# Fitting a minibinder to a CHC2 zinc finger

A surface that mixes charged side chains, aromatic rings and exposed backbone poses a problem of balance. A binder must cover the nonpolar parts while finding a partner for each polar group it takes out of water. Here that surface belongs to a CHC2 zinc finger domain-containing protein from Anaerotruncus massiliensis, and an 81-residue minibinder meets it with β-strands and loops.

Target sequence: MNQNDRLLDELRGYLPEYMAQKRMVVGRGKKLIRCINPQHSDSTPSMSYYPKTKKLHCFGCGATYDLFDVIRMDYPDCDSFPRQVKKACELFGVPFPEDFGRDPAASPAPRAGARAAAPA

Starting binder: QHLVFQYQADLEDEAKAERLFNRAERFVEARGGTRLFYRRENDDGVLSLFAVYRLGRFLIVIDAFEGSFNVRIYDLSLANQ

Predicted starting complex, target first:
Amino acid sequence: MNQNDRLLDELRGYLPEYMAQKRMVVGRGKKLIRCINPQHSDSTPSMSYYPKTKKLHCFGCGATYDLFDVIRMDYPDCDSFPRQVKKACELFGVPFPEDFGRDPAASPAPRAGARAAAPA
Amino acid sequence: QHLVFQYQADLEDEAKAERLFNRAERFVEARGGTRLFYRRENDDGVLSLFAVYRLGRFLIVIDAFEGSFNVRIYDLSLANQ
Repeated sequence: MNQNDRLLDELRGYLPEYMAQKRMVVGRGKKLIRCINPQHSDSTPSMSYYPKTKKLHCFGCGATYDLFDVIRMDYPDCDSFPRQVKKACELFGVPFPEDFGRDPAASPAPRAGARAAAPA
Repeated sequence: QHLVFQYQADLEDEAKAERLFNRAERFVEARGGTRLFYRRENDDGVLSLFAVYRLGRFLIVIDAFEGSFNVRIYDLSLANQ
């Protein structure tokens, strides 16, 4: 596993702490939040944190979000993956590699956006 | 939409969650449910299954993700009360 992969794995593990700073406490099982998917009006909380994938998942609409997806939603200026990673490093005090993104083969594309349920 | 039923099982077992998902699909289909949406994918090494059905006045949402299984039933007729 290369250094960038270890960095990304560490950062993704901060997602519960990131959500808690937003007053959205998540945890597997009973710590559910209302879904953050703007296309899903979730009156009964359906979104939880899943530790193997390190993602939020909504069982009401099927959407998933990792840390970088949520940062993209909260910080519109972080509109590229390297900017989202840099922001995460700033927020959690993790050193950001100055050469991040200069080797495209070492920077996997993040999963983006909601996996929407059928409308209606 | 008015939620009238929810079942959730956090099995931490993907094979069991998939079996429950498939059983729930077969149950709804056997009663004449129409599948409106379906997604099966590998999400970073984890099986993700999601389906939406219409069965008469009900909307039925079936989900399996990372060894968790959930079914929700909404009664669409109650939204107008």

All structures and outcomes here are computed predictions, with no measured affinities behind them. Each mutant is made from the running best, initially the starting binder, and compared with it. Mutations are always in the binder.

## The loop at position 66 and the second strand

The first mutant has arginine in place of Glu66, in the loop between strands 4 and 5, and scores far below the starting binder. The glutamate forms a salt bridge with target Arg28 and hydrogen bonds with target Lys52 and Thr53. The mutant cannot be placed reliably on the target, so its contacts are unknown, but repulsion between like charges is a plausible cause.

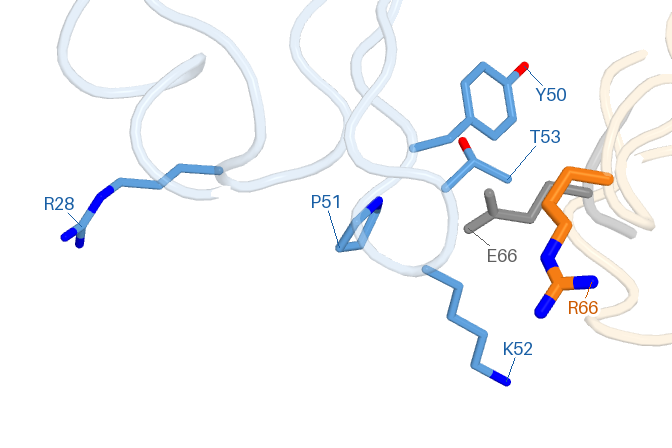
Arginine (orange) in place of Glu66 (gray), with target Arg28, Tyr50, Lys52 and Thr53 in blue. Dashes in these pictures mark polar contacts in a single prediction; the text follows the consensus of the predictions, so the two can differ.

With tryptophan in place of Phe37, on strand 2, predicted affinity is about the same. The larger ring keeps the contact with target Ala118 and extends to Pro119, while contacts with target Arg115 and Lys55 are lost elsewhere. Gains and losses may cancel, and Phe37 stays.

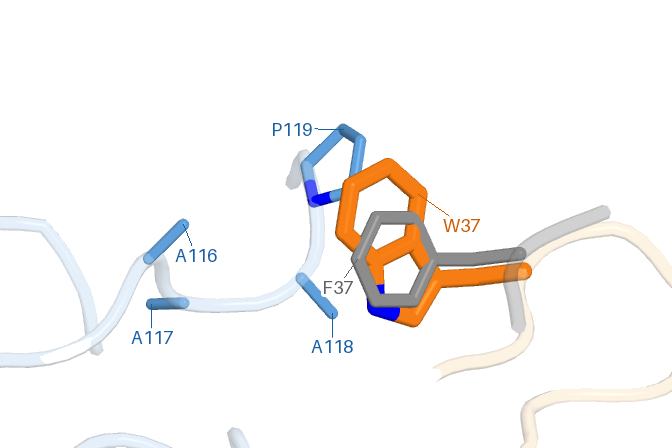
Tryptophan in place of Phe37, beside target Ala118 and Pro119.

## The strands facing the target's aromatic rings

Glutamate in place of Ser68 and aspartate in place of Asn70 come together on strand 5, and the modelled interface deteriorates sharply. Glu68 hydrogen bonds to target Tyr50, which serine only grazes, and Asp70 still lies against target Phe59. However, binder Arg72 loses its salt bridge to target Asp42, and binder Glu66 its hydrogen bond to target Lys52. Shielding the new carboxylates from water may be costly, though neither mutation can be blamed alone.

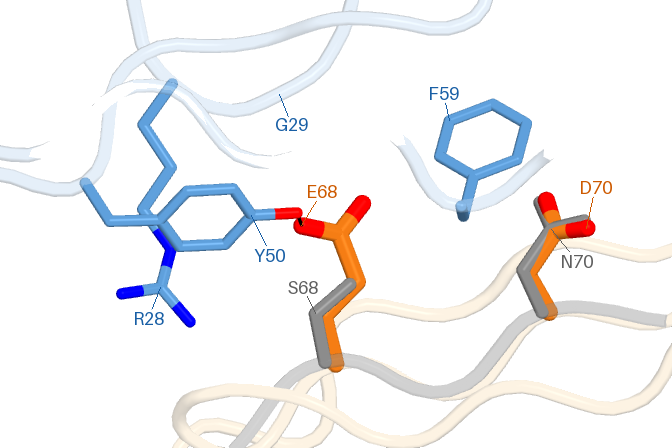
Glutamate in place of Ser68 and aspartate in place of Asn70, near target Arg28, Tyr50 and Phe59.

A mutant with serine in place of Asp44, in a loop, and glutamate in place of Asp63, on strand 4, is expected to be a much weaker binder. Originally, Asp44 pairs with target Lys55, while Asp63 hydrogen bonds to target His57 and touches Phe59. No dependable model of the new complex emerges, so the lost charge and the longer side chain both remain suspects.

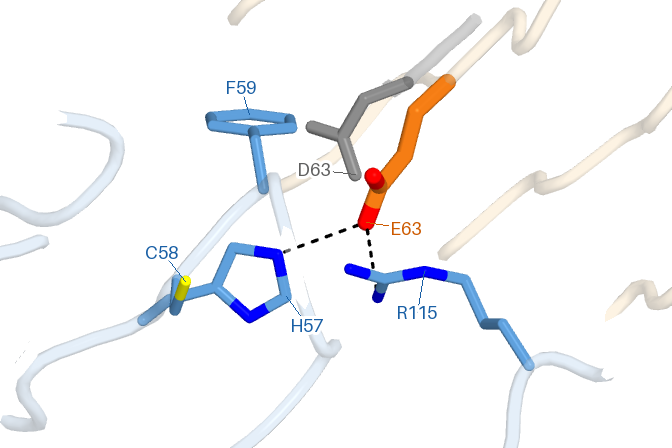
Glutamate in place of Asp63, near target His57 and Phe59.

Alanine in place of Asp63, on its own, gives lower predicted affinity. The methyl group still touches target Phe59 but cannot hydrogen bond to His57. Binder Gln8 picks up contacts with target Tyr50 and Phe59, while binder Arg72 loses some of its own. The result suggests that the aspartate's polar contact is worth keeping.

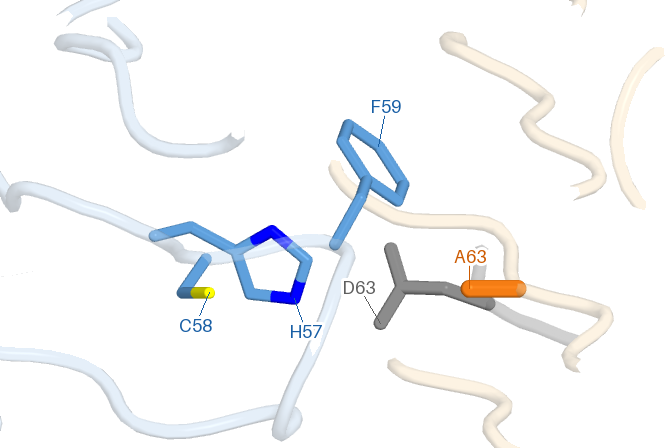
Alanine in place of Asp63, with target His57, Cys58 and Phe59.

## Around target Arg28 and Asp42

Glycine in place of Glu12, in a loop, leaves the modelled interface essentially unchanged. The glutamate only brushes target Arg28, and glycine makes no lasting contact, so there seems to be little to lose. The mutation is not carried forward.

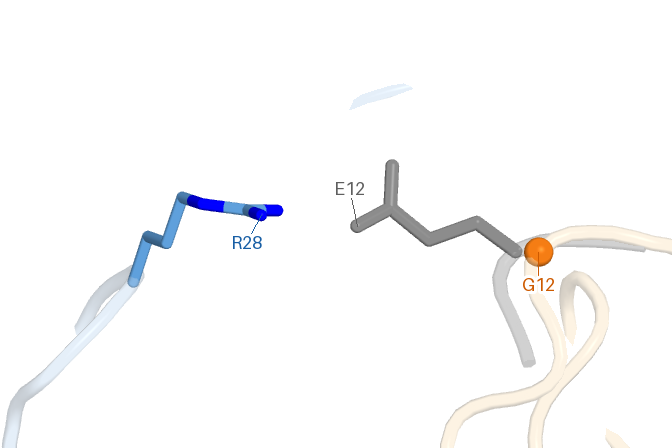
Glycine in place of Glu12, near target Arg28.

The next mutant combines alanine in place of Leu3, near the N-terminus, with lysine in place of Arg72, on strand 5. Its predicted affinity is far lower. Arginine's broad guanidinium group can serve several partners, and this residue engages target Asp42, Thr44, Pro45, Ser46 and Phe59. Lysine retains only Thr44 and Ser46, losing the salt bridge despite its equal charge. Ala3 still touches target Thr44 and adds a backbone hydrogen bond, so lysine is the likelier cause, although the pair does not isolate it.

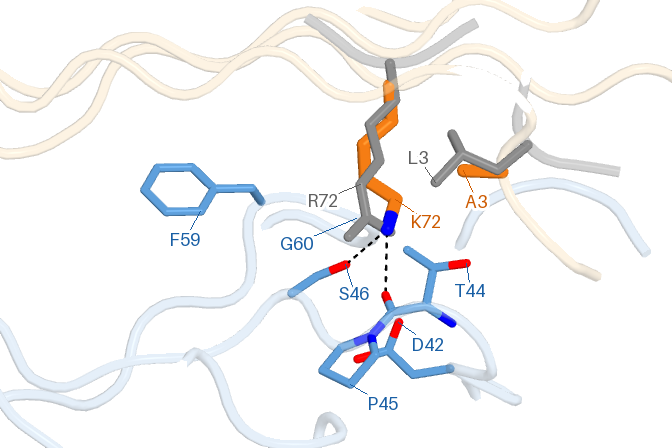
Lysine in place of Arg72 and alanine in place of Leu3, with target Asp42, Thr44, Pro45, Ser46 and Phe59.

Glutamine in place of Glu66 scores below the running best. The neutral amide preserves a hydrogen bond to target Thr53 and contact with Tyr50, but the links to target Arg28 and Lys52 disappear. Binder Asp44 also loses its salt bridge to target Lys55. Since glutamine and glutamate are nearly the same size, charge is probably what matters.

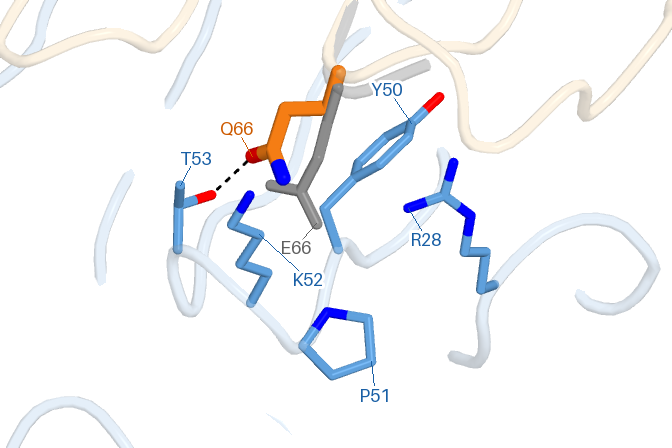
Glutamine in place of Glu66, among target Arg28, Tyr50, Lys52 and Thr53.

With aspartate in place of Glu66, the modelled interface improves, and this mutant becomes the running best. Asp66 keeps the salt bridge and backbone hydrogen bond to target Arg28 and still touches Tyr50, but gives up target Lys52 and Thr53. These contacts do not explain the gain. One reading that fits arginine and glutamine too is that the position favors a negative charge, which a shorter side chain presents with less loss of flexibility.

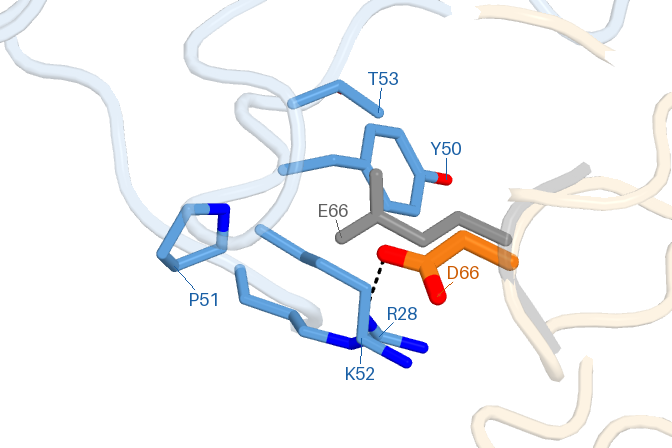
Aspartate in place of Glu66, among target Arg28, Tyr50, Lys52 and Thr53.

## The target loop from Phe59 to Gly62

Leucine in place of Phe50, on strand 3 of the design now carrying Asp66, lowers predicted affinity. The phenyl ring rests on target Gly60, Cys61 and Gly62, whereas leucine only skims the last two. Glycines leave their backbone exposed, and a broad, flat ring probably covers it better than a smaller, branched side chain.

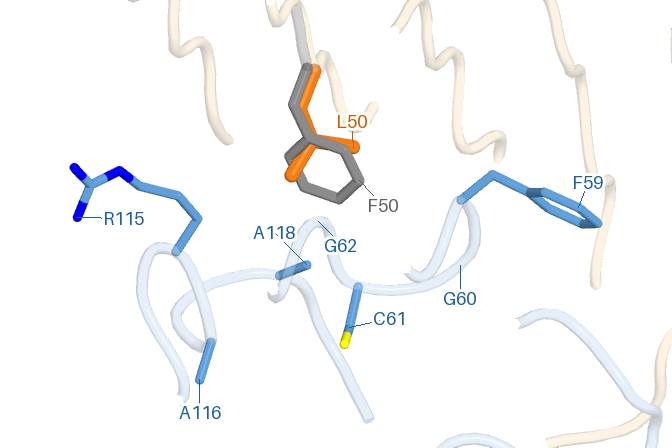
Leucine in place of Phe50, with target Gly60, Cys61 and Gly62.

Lysine in place of Arg39, on strand 2, scores about level with the running best. Both side chains hydrogen bond to the backbone of target Gly62, and lysine adds a bond to target Ala116 and shifts its packing there. Either long, positive hydrogen bond donor seems adequate, and Arg39 is retained.

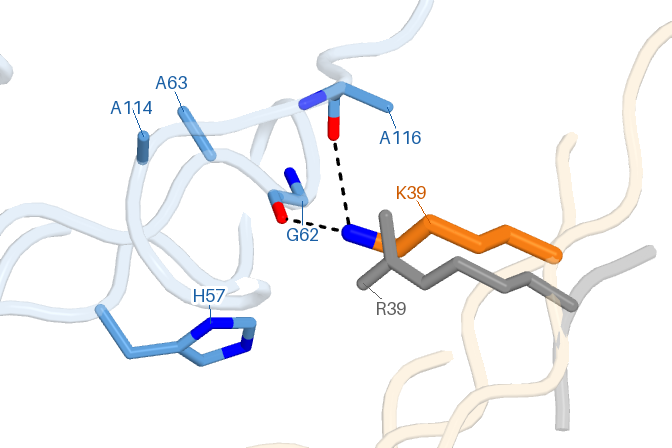
Lysine in place of Arg39, near target Gly62 and Ala116.

Threonine in place of Ser68, together with glutamine in place of Arg72, is expected to make a weaker binder. Position 68 touches target Tyr50 either way. Gln72 keeps target Ser46 and Phe59 but loses the Asp42 salt bridge and the backbone hydrogen bonds to Thr44 and Pro45. This again points to arginine's reach and bonding pattern, though a second mutation again clouds the attribution.

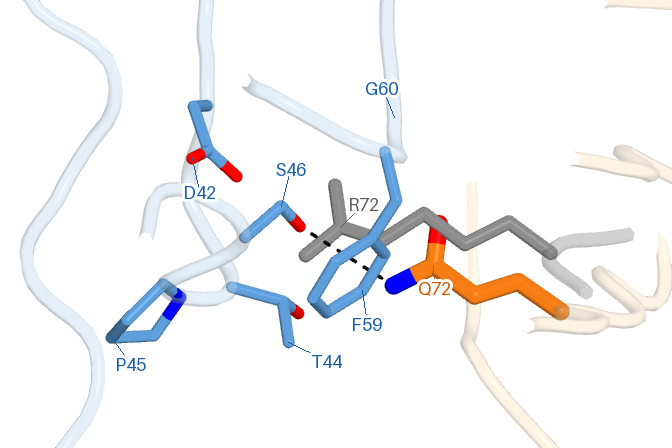
Glutamine in place of Arg72, with target Asp42, Thr44, Pro45, Ser46 and Phe59.

Given serine in place of Asp10, on strand 1, and histidine in place of Asn70, the modelled interface deteriorates. Histidine sits against target Phe59 as asparagine does. Serine, however, loses the aspartate's salt bridge to target Arg28, and binder Asp66 also lets go of that arginine. The two aspartates may hold Arg28 in position together, although an effect of the histidine cannot be excluded.

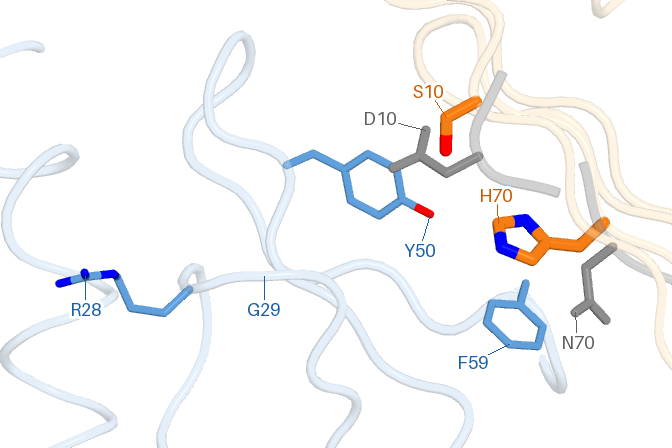
Histidine in place of Asn70 and serine in place of Asp10, with target Arg28, Tyr50 and Phe59.

Leucine in place of Gln6, also on strand 1, gives lower predicted affinity. Leucine makes fuller contact with target Phe59, which glutamine scarcely reaches in the running best. Elsewhere, binder Ser68 gains a hydrogen bond to target Arg28, and binder Val46 leaves target Lys52. The contacts offer no clear explanation; added hydrophobic contact need not help.

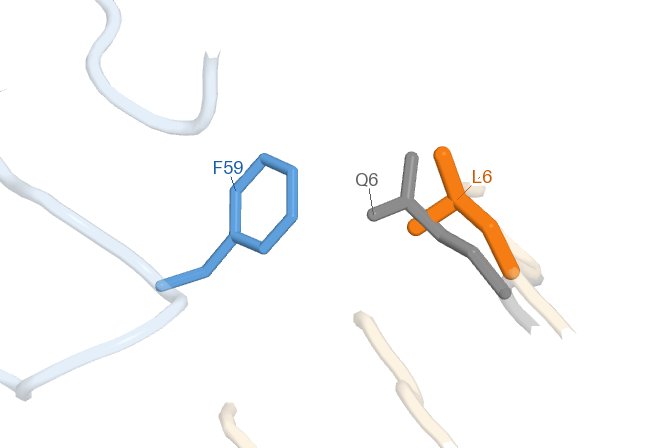
Leucine in place of Gln6, beside target Phe59.

## The patch formed by target Tyr50, His57 and Thr64

A mutant with glutamate in place of Asp10 and aspartate in place of Phe65, on strand 4, scores far below the running best. Before the change, Asp10 pairs with target Arg28, and the ring nestles against target Tyr50, His57 and Thr64. Afterward, the binding arrangement is too uncertain to read. Trading a packed ring for a small charged group is the more drastic change, but the longer acid at position 10 may contribute.

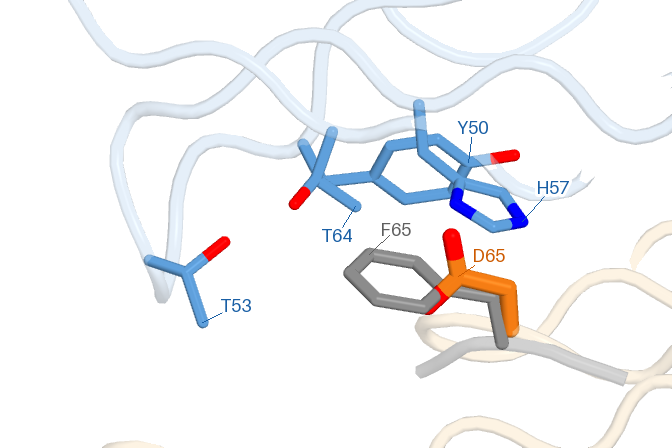
Aspartate in place of Phe65, laid onto the earlier design's pose, with target Tyr50, Thr53, His57 and Thr64.

Arginine in place of Leu59 and tyrosine in place of Phe65, both on strand 4, give higher predicted affinity, and both are kept. Tyr65 preserves the ring's contacts with target Tyr50, His57 and Thr64 and adds a hydrogen bond to Thr53. Arg59 just reaches target Pro119 and Ala120, whereas leucine has no persistent partner, and binder Val61 regains contact with target Gly60. The new hydroxyl is an appealing explanation, but neither mutation is tested alone.

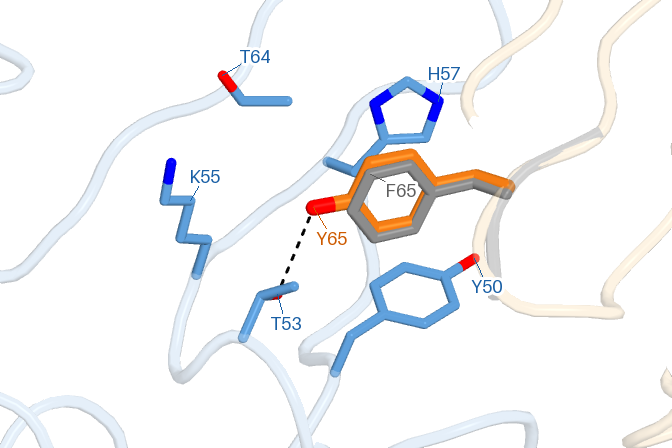
Tyrosine in place of Phe65, with target Tyr50, Thr53, His57 and Thr64.

## The interface as a whole

The best design overall carries Arg59, Tyr65 and Asp66. Its interface is modelled with confidence, and it is expected to be a stronger binder than the starting design.

Final binder: QHLVFQYQADLEDEAKAERLFNRAERFVEARGGTRLFYRRENDDGVLSLFAVYRLGRFRIVIDAYDGSFNVRIYDLSLANQ

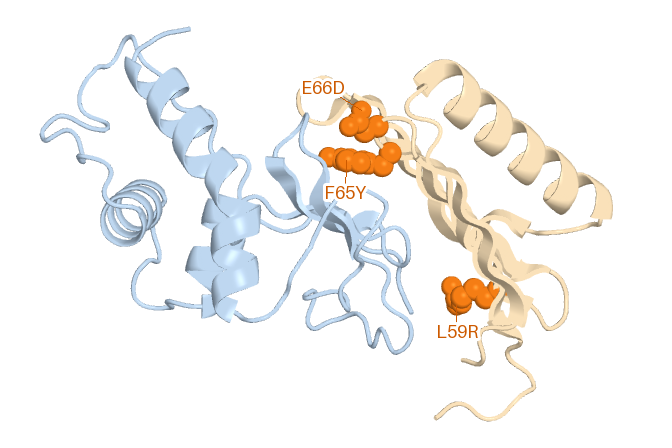
The final complex, with the target pale blue, the binder pale orange and the side chains that differ from the start as orange spheres.

The predictions favor aromatic rings surrounded by precisely placed charges. On the binder, Phe50 covers the target's glycine-rich loop, and a ring at position 65, tyrosine in the best design, meets target Tyr50, His57 and Thr64. Aspartates at binder positions 10 and 66 share target Arg28, and another at 63 hydrogen bonds to target His57. Arginine appears best suited to position 72, linking target Asp42 with the nearby backbone, though that evidence comes from paired mutations. Binder positions 12, 37 and 39 tolerate the substitutions tried.

The predictions disfavor neutralizing or reversing the charge at binder position 66, replacing Asp63, exchanging the ring at 50 or 65 for a smaller side chain, placing leucine at 6, and adding acids at 68 and 70 together. Matching charge is only a start on this surface, because the length and shape of a side chain decide which partners it can reach.